Engineer: The target is a helix-turn-helix domain-containing protein from the Sinorhizobium/Ensifer group: MRHEPSPSEQFASMLEALKTDHGMTPTAIAKECGISRATVWRLTNGDSRQPSYEVGHRIERLWREKRR

The starting design is a 93-residue minibinder: SNANVEFVSSPATARRFLADLREAIRSLSSAEDIRAALERLLRKHFPDAEIVVEMHEYGDPVGRVTESDGRRFIVAVDAEKHAIEMFPARPGQ

The predicted pose of the binder on its target:
């Protein structure tokens, strides 16, 4: 059975793509999303907890803008 | 502002650790000085835990803690903003 990515895994993937595919620094991602670099690291690497709705929206919006 | 630390063996200990860490790093500007403070305070507050403190790829300090009862958590610090995250480690680290 194929594992569906959890919301936290989806956000981790978006943040990783911003770094690896679009060359954003962690500082730039943190600034654009209104969070600290520690939060960027947590969401990418360590925690099953989702970001707040507002932060999640900013991550997703930034990711979508960069994909264009 | 009061972090949820119910994932550790002693939430009261974790809250005291976080308060001490916030105070200790307030006057530090060097990521290495913050890393050293993180390690010192983790060892002070969690003396029976296995502790690894390192600088991760962003150049910020991170501590990984395994308590004697097997609970694992991570403390990450934004050395520029002095922002602290404390959260449970994922299964399998």
């Amino acid at each position: 059975m194929r594992h569906e990515p959890s919301p936290s895994e989806q956000f981790a993937s978006m943040l990783e793509a911003l770094k690896t595919d679009h060359g954003m620094t962690p500082t730039a991602i943190a600034k654009e999303c209104g969070i600290s670099r520690a939060t960027v690291w947590r969401l990418t690497n360590g925690d099953s907890r989702q970001p707040s709705y507002e932060v999640g929206h900013r991550i997703e919006r930034l990711w979508r803008e960069k994909r264009r | 502002s009061n972090a949820n630390v119910e994932f550790v063996s002693s939430p009261a200990t974790a809250r005291r650790f976080l308060a001490d860490l916030r105070e200790a790093i307030r006057s530090l500007s060097s990521a290495e000085d913050i890393r050293a403070a993180l390690e010192r305070l983790l060892r002070k507050h969690f003396p029976d835990a296995e502790i690894v403190v390192e600088m991760h790829e962003y150049g910020d300090p991170v501590g990984r803690v395994t308590e004697s009862d097997g609970r694992r958590f991570i403390v990450a610090v934004d050395a520029e903003k002095h922002a602290i995250e404390m959260f449970p480690a994922r299964p399998g680290q």

Where do they meet?

Analyst: Mainly along the target helix carrying Arg37, Trp41 and Arg42. The binder's Asp60, Asp78 and Glu80 form salt bridges with Arg37, and its Glu85 pairs with Arg42. Its His56, Tyr58, Val62 and Phe87 lie against Trp41. All structures and binding effects here are predictions, so experiments might show something different.

Engineer: What happens with tryptophan in place of the binder's Glu80 and tyrosine in place of Glu85?

Analyst: Predicted binding is much weaker, and the starting design stays. Glu80, in a loop, and Glu85, on strand 4, each paired with a target arginine. The variant cannot be placed reliably, plausibly because neutral aromatic rings replace both charges.

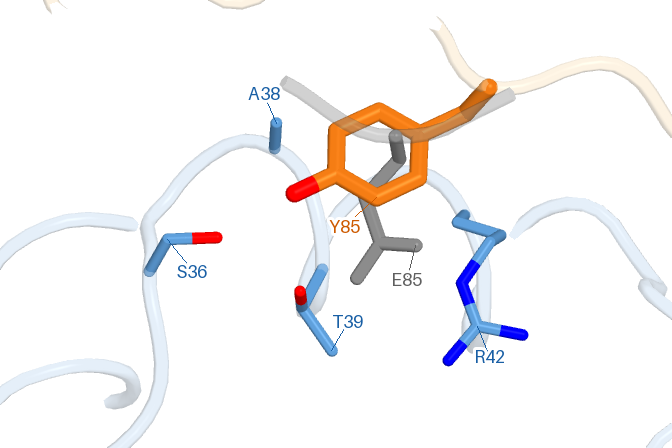
Tyrosine in place of Glu85, with the old side chain gray, the new one orange and target Ser36, Ala38, Thr39 and Arg42 blue. In every panel, a dashed line is a polar contact in that particular model; the text follows the consensus of the predictions, so the two can differ.

Engineer: And glutamate in place of Asp78, with leucine in place of Ala79?

Analyst: That is expected to hurt. The longer acid on strand 3 keeps the salt bridge to target Arg37 but loses the hydrogen bond to its backbone. Leucine, like alanine, only grazes that arginine. Binder Tyr58 also loses contact with target Val40 and Trp41.

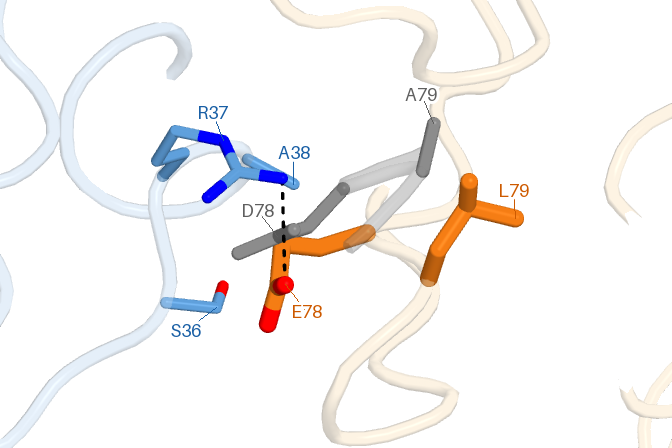
Glutamate and leucine in place of Asp78 and Ala79, beside target Ser36, Arg37 and Ala38.

Engineer: What about asparagine in place of Val62 and isoleucine in place of Glu85?

Analyst: By the model, this variant is far less likely to bind, and its position is uncertain. Val62 on strand 2 offered target Trp41 a nonpolar surface, while Glu85 bonded to target Thr39 and Arg42. Reversing the polarity at either spot could be responsible.

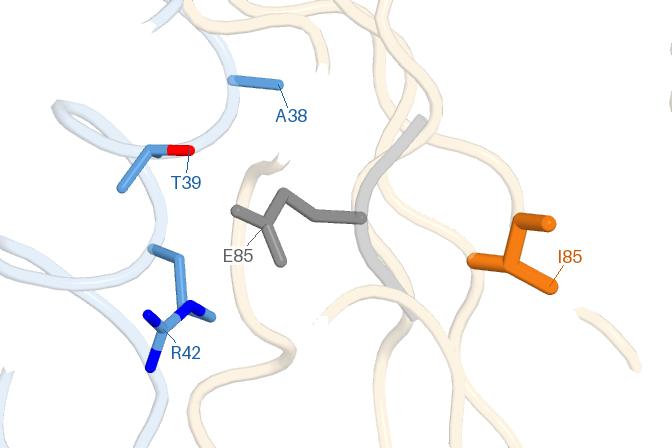
Isoleucine in place of Glu85, overlaid on the earlier pose near target Ala38, Thr39 and Arg42.

Engineer: Phenylalanine in place of His56, with tryptophan in place of Glu80?

Analyst: The modelled interaction gets weaker. His56 on strand 1 rested against target Trp41, and Glu80 paired with target Arg37. Losing that charge may matter, but no dependable arrangement emerges to show what the new rings do.

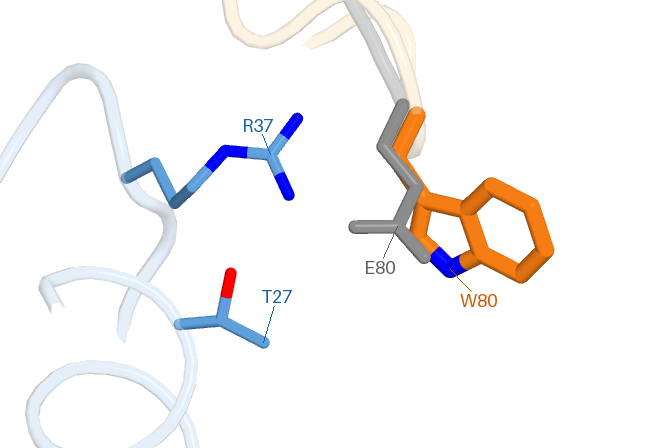
Tryptophan in place of Glu80, with target Thr27 and Arg37.

Engineer: How do serine in place of Asp78 and lysine in place of Pro88 fare?

Analyst: They are predicted to destabilize the complex. Serine hydrogen-bonds to target Ser36 and the backbone of Arg37 and Ala38, while lysine on strand 4 adds a salt bridge and a backbone hydrogen bond with target Asp47. But position 78 loses its salt bridge, binder Tyr58 leaves target Val40 and Trp41, and binder Lys81 releases the backbone of target Ile35. Those losses may outweigh the gains.

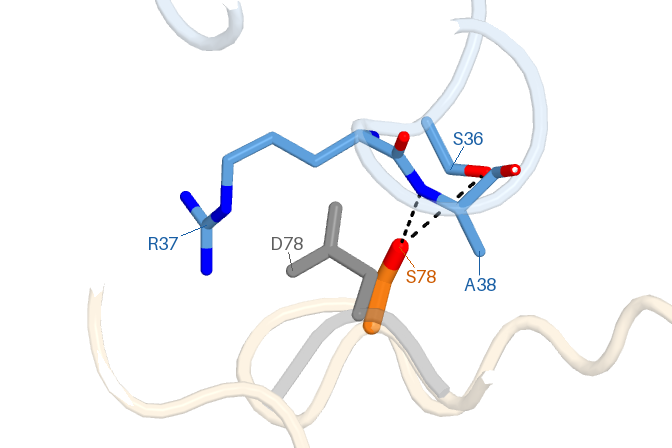
Serine in place of Asp78, near target Ser36, Arg37 and Ala38.

Engineer: Suppose we have isoleucine in place of Val62 and histidine in place of Glu85.

Analyst: Predicted binding falls sharply, with no clear docking arrangement. Isoleucine preserves the nonpolar character that faced target Trp41, so suspicion falls on losing the acid beside target Arg42, although the extra bulk at 62 could also hurt.

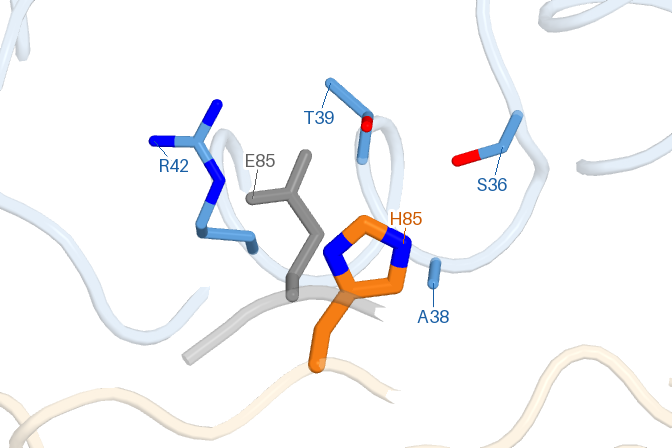
Histidine in place of Glu85, with target Ser36, Ala38, Thr39 and Arg42.

Engineer: Glutamine in place of Asp78 and histidine in place of Arg90?

Analyst: The pair is expected to hurt badly. Glutamine lacks the charge that paired with target Arg37, and histidine shortens a loop side chain that touched target Gly46. The new contacts are too uncertain to interpret.

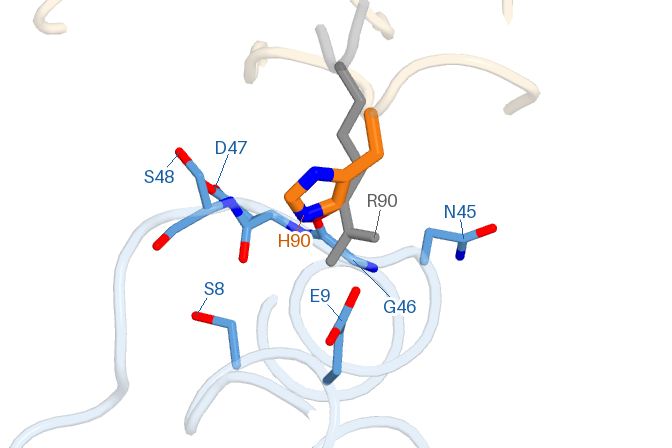
Histidine in place of Arg90, near target Asn45, Gly46, Asp47 and Ser48.

Engineer: What of asparagine in place of Asp78 and glutamine in place of Phe87?

Analyst: Binding becomes much less likely, by the model, which finds no convincing placement. Asparagine keeps aspartate's shape without its charge, and glutamine removes a strand 4 ring that lay against target Trp41, Arg42, Gly46 and Asp47. Either loss could matter. The start remains the best design so far.

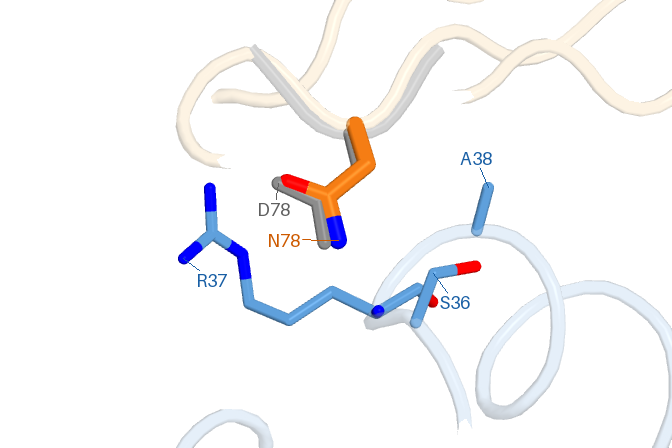
Asparagine in place of Asp78, overlaid on the earlier pose beside target Ser36, Arg37 and Ala38.

Engineer: And aspartate in place of Glu80, with tyrosine in place of Phe87?

Analyst: Predicted binding is stronger, and both changes carry forward. The shorter acid keeps its salt bridge to target Arg37 and now also nestles against it. Tyrosine retains the contacts with target Arg42 and Asp47 but gives up Trp41 and Gly46. A snugger fit around Arg37 may help, though neither change can be credited alone.

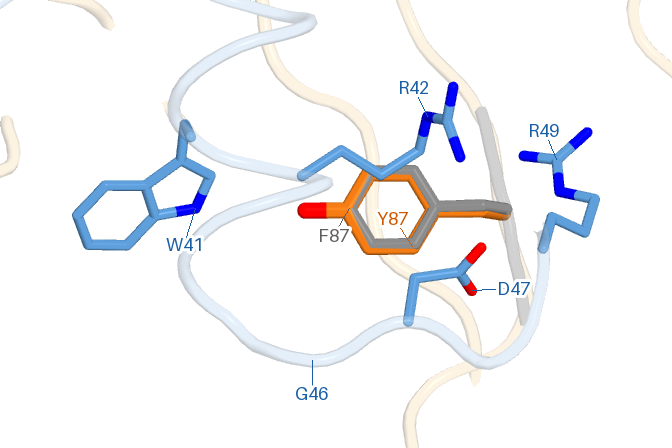
Tyrosine in place of Phe87, among target Trp41, Arg42, Gly46, Asp47 and Arg49.

Engineer: Asparagine in place of His56 and isoleucine in place of Thr66?

Analyst: These are predicted to stabilize the complex, making this the best design so far. Asparagine still touches target Trp41, while position 66 on strand 2 has no lasting target contact either way. Binder Tyr58 gains contact with target Arg37 and a hydrogen bond to target Lys19, which loses a salt bridge with binder Glu57. The benefit may come indirectly through that loop.

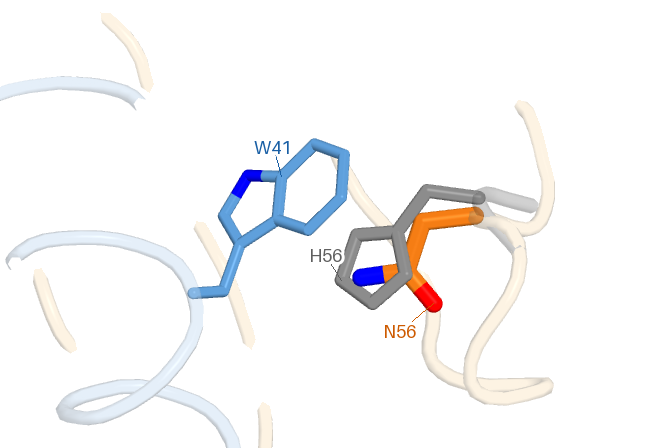
Asparagine in place of His56, beside target Trp41.

Engineer: What about threonine in place of Glu50 and asparagine in place of Gly92?

Analyst: The modelled interaction gets stronger, so both are kept. Neither position, on strand 1 and in a loop respectively, steadily touches the target before or after, and binder Tyr58 loses its hydrogen bond to target Lys19. The contacts do not explain this gain.

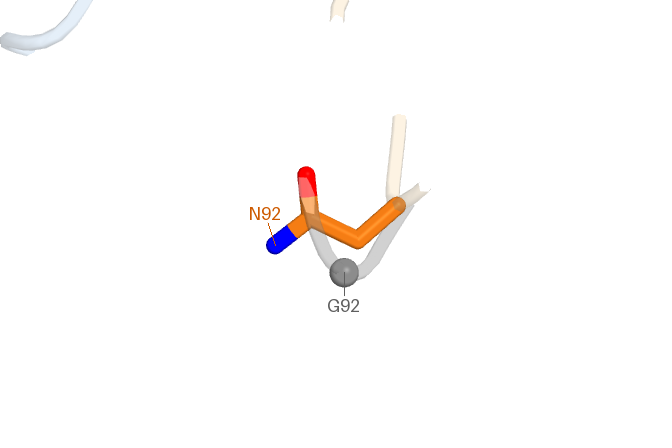
Asparagine in place of Gly92, with no target residue close enough to draw.

Engineer: Glutamate in place of Asp60, with alanine in place of Val77?

Analyst: Predicted binding is far weaker, and the binder has no reliable placement. Asp60 on strand 2 paired with target Arg37, while Val77 on strand 3 only brushed target Ala38. The longer acid may fit poorly, or alanine may weaken the binder's sheet.

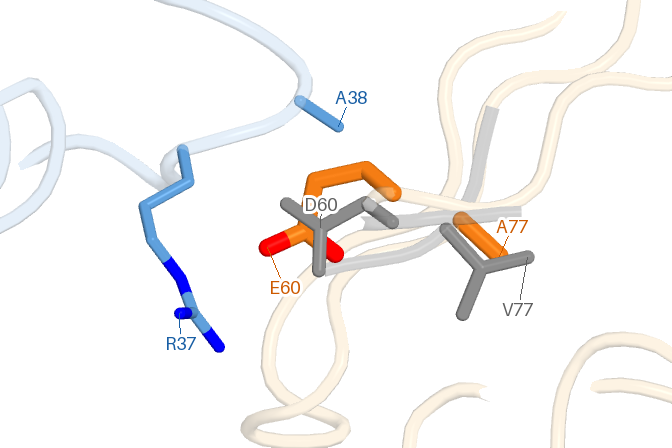
Glutamate and alanine in place of Asp60 and Val77, with target Arg37 and Ala38.

Engineer: How about isoleucine in place of both Glu57 and Ala79?

Analyst: That variant is less likely to bind, by the model. Loop residue Glu57 had been hydrogen-bonding to target Trp41, which an isoleucine side chain cannot do. Position 79 still only skims target Arg37, and binder Asp80 no longer nestles against that arginine. Both losses may contribute.

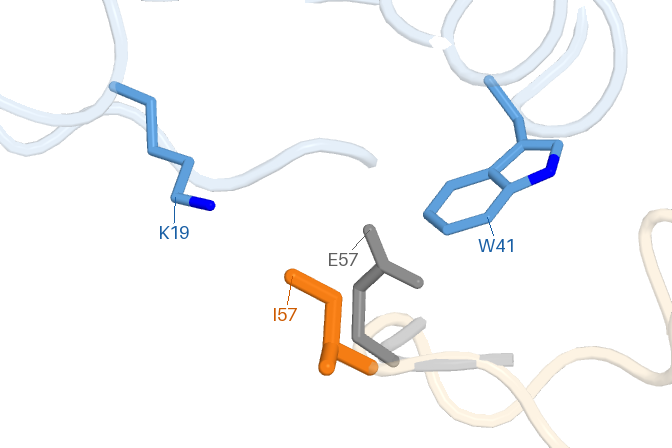
Isoleucine in place of Glu57, near target Lys19 and Trp41.

Engineer: Glutamate in place of Lys81 and glutamine in place of Tyr87?

Analyst: Together they are expected to hurt. Lys81 reached from its loop to touch target Ser36 and bond to the backbone of Ile35, and glutamate does neither. Glutamine keeps tyrosine's contact with target Arg42, and binder Ile74 and Ala76 now meet target Trp41, apparently without making up the difference.

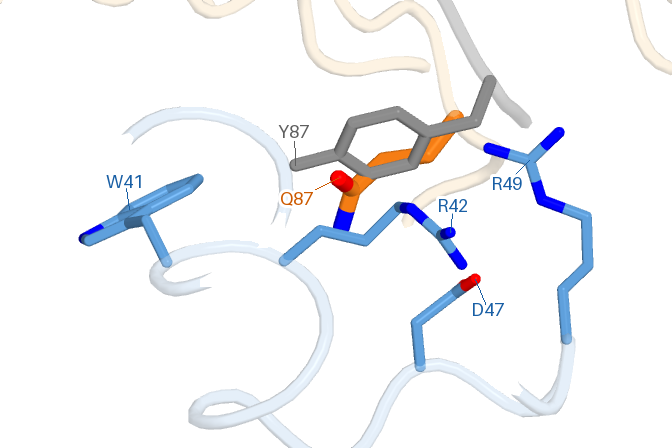
Glutamine in place of Tyr87, with target Trp41, Arg42, Asp47 and Arg49.

Engineer: And isoleucine in place of Glu57, with tyrosine in place of Glu85?

Analyst: The modelled interaction weakens greatly, leaving no trustworthy arrangement. A likely reason is the removal of acids that bonded to target Trp41 from position 57 and to target Thr39 and Arg42 from position 85.

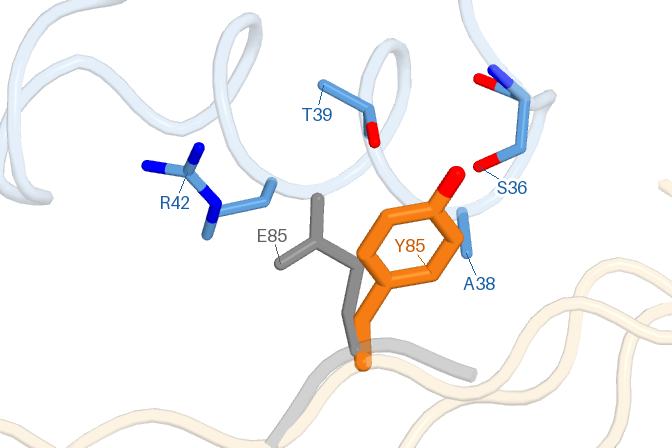
Tyrosine in place of Glu85, overlaid on the earlier pose by target Ser36, Ala38, Thr39 and Arg42.

Engineer: What happens with tryptophan in place of Tyr58 and phenylalanine in place of Ala76?

Analyst: They are predicted to destabilize the complex severely. Tryptophan keeps the loop's contacts with target Pro26, Val40 and Trp41 but loses Arg37. Phenylalanine on strand 3 presses against target Arg37, Ala38 and Trp41, where alanine hardly reached. Binder Glu85 gains a hydrogen bond to target Ser36, but binder Glu57 and Asp78 lose theirs to Trp41 and the Arg37 backbone, suggesting that the bulk displaces nearby polar contacts.

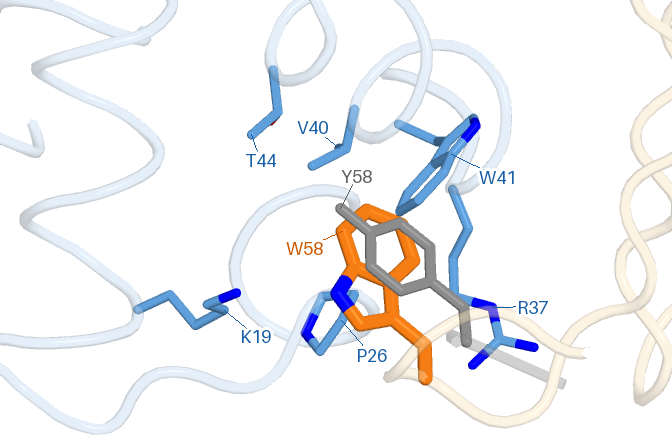
Tryptophan in place of Tyr58, near target Pro26, Arg37, Val40 and Trp41.

Engineer: Which design is best overall?

Analyst: The one carrying Thr50, Asn56, Ile66, Asp80, Tyr87 and Asn92, whose predicted binding is much stronger than the start's: SNANVEFVSSPATARRFLADLREAIRSLSSAEDIRAALERLLRKHFPDATIVVEMNEYGDPVGRVIESDGRRFIVAVDADKHAIEMYPARPNQ

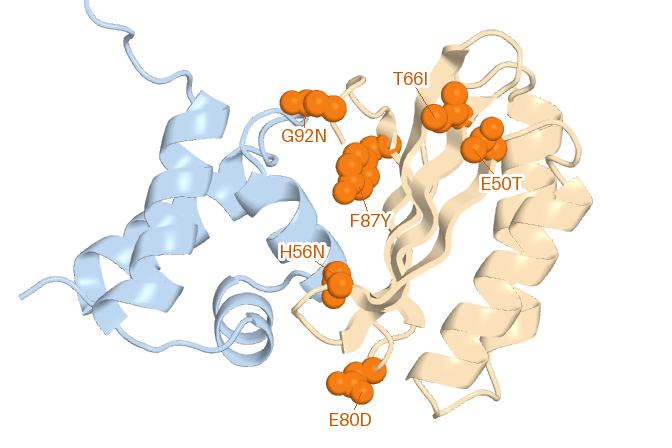
The final complex, with the target pale blue, the binder pale orange and side chains that differ from the start as orange spheres.

Engineer: So what does this target want from a binder?

Analyst: The predictions favor acids facing its arginines: binder Asp60, Asp78 and Asp80 around Arg37, and binder Glu85 at Arg42 and Thr39. Length seems to matter too, since aspartate at 78 makes both a salt bridge and a backbone hydrogen bond. Around target Trp41, they favor the binder's compact Asn56, hydrogen-bonding Glu57, aromatic Tyr58 and nonpolar Val62. Binder Lys81 holds the target's Ile35 backbone, and binder Tyr87 lays a ring against Arg42.

They disfavor replacing those acids with neutral side chains, lengthening them at 60 or 78, reversing the charge at 81, and enlarging 58 and 76 together. Changes came in pairs, so each single-position preference is an inference, but added contacts repeatedly fail to improve predicted binding when established ones are lost.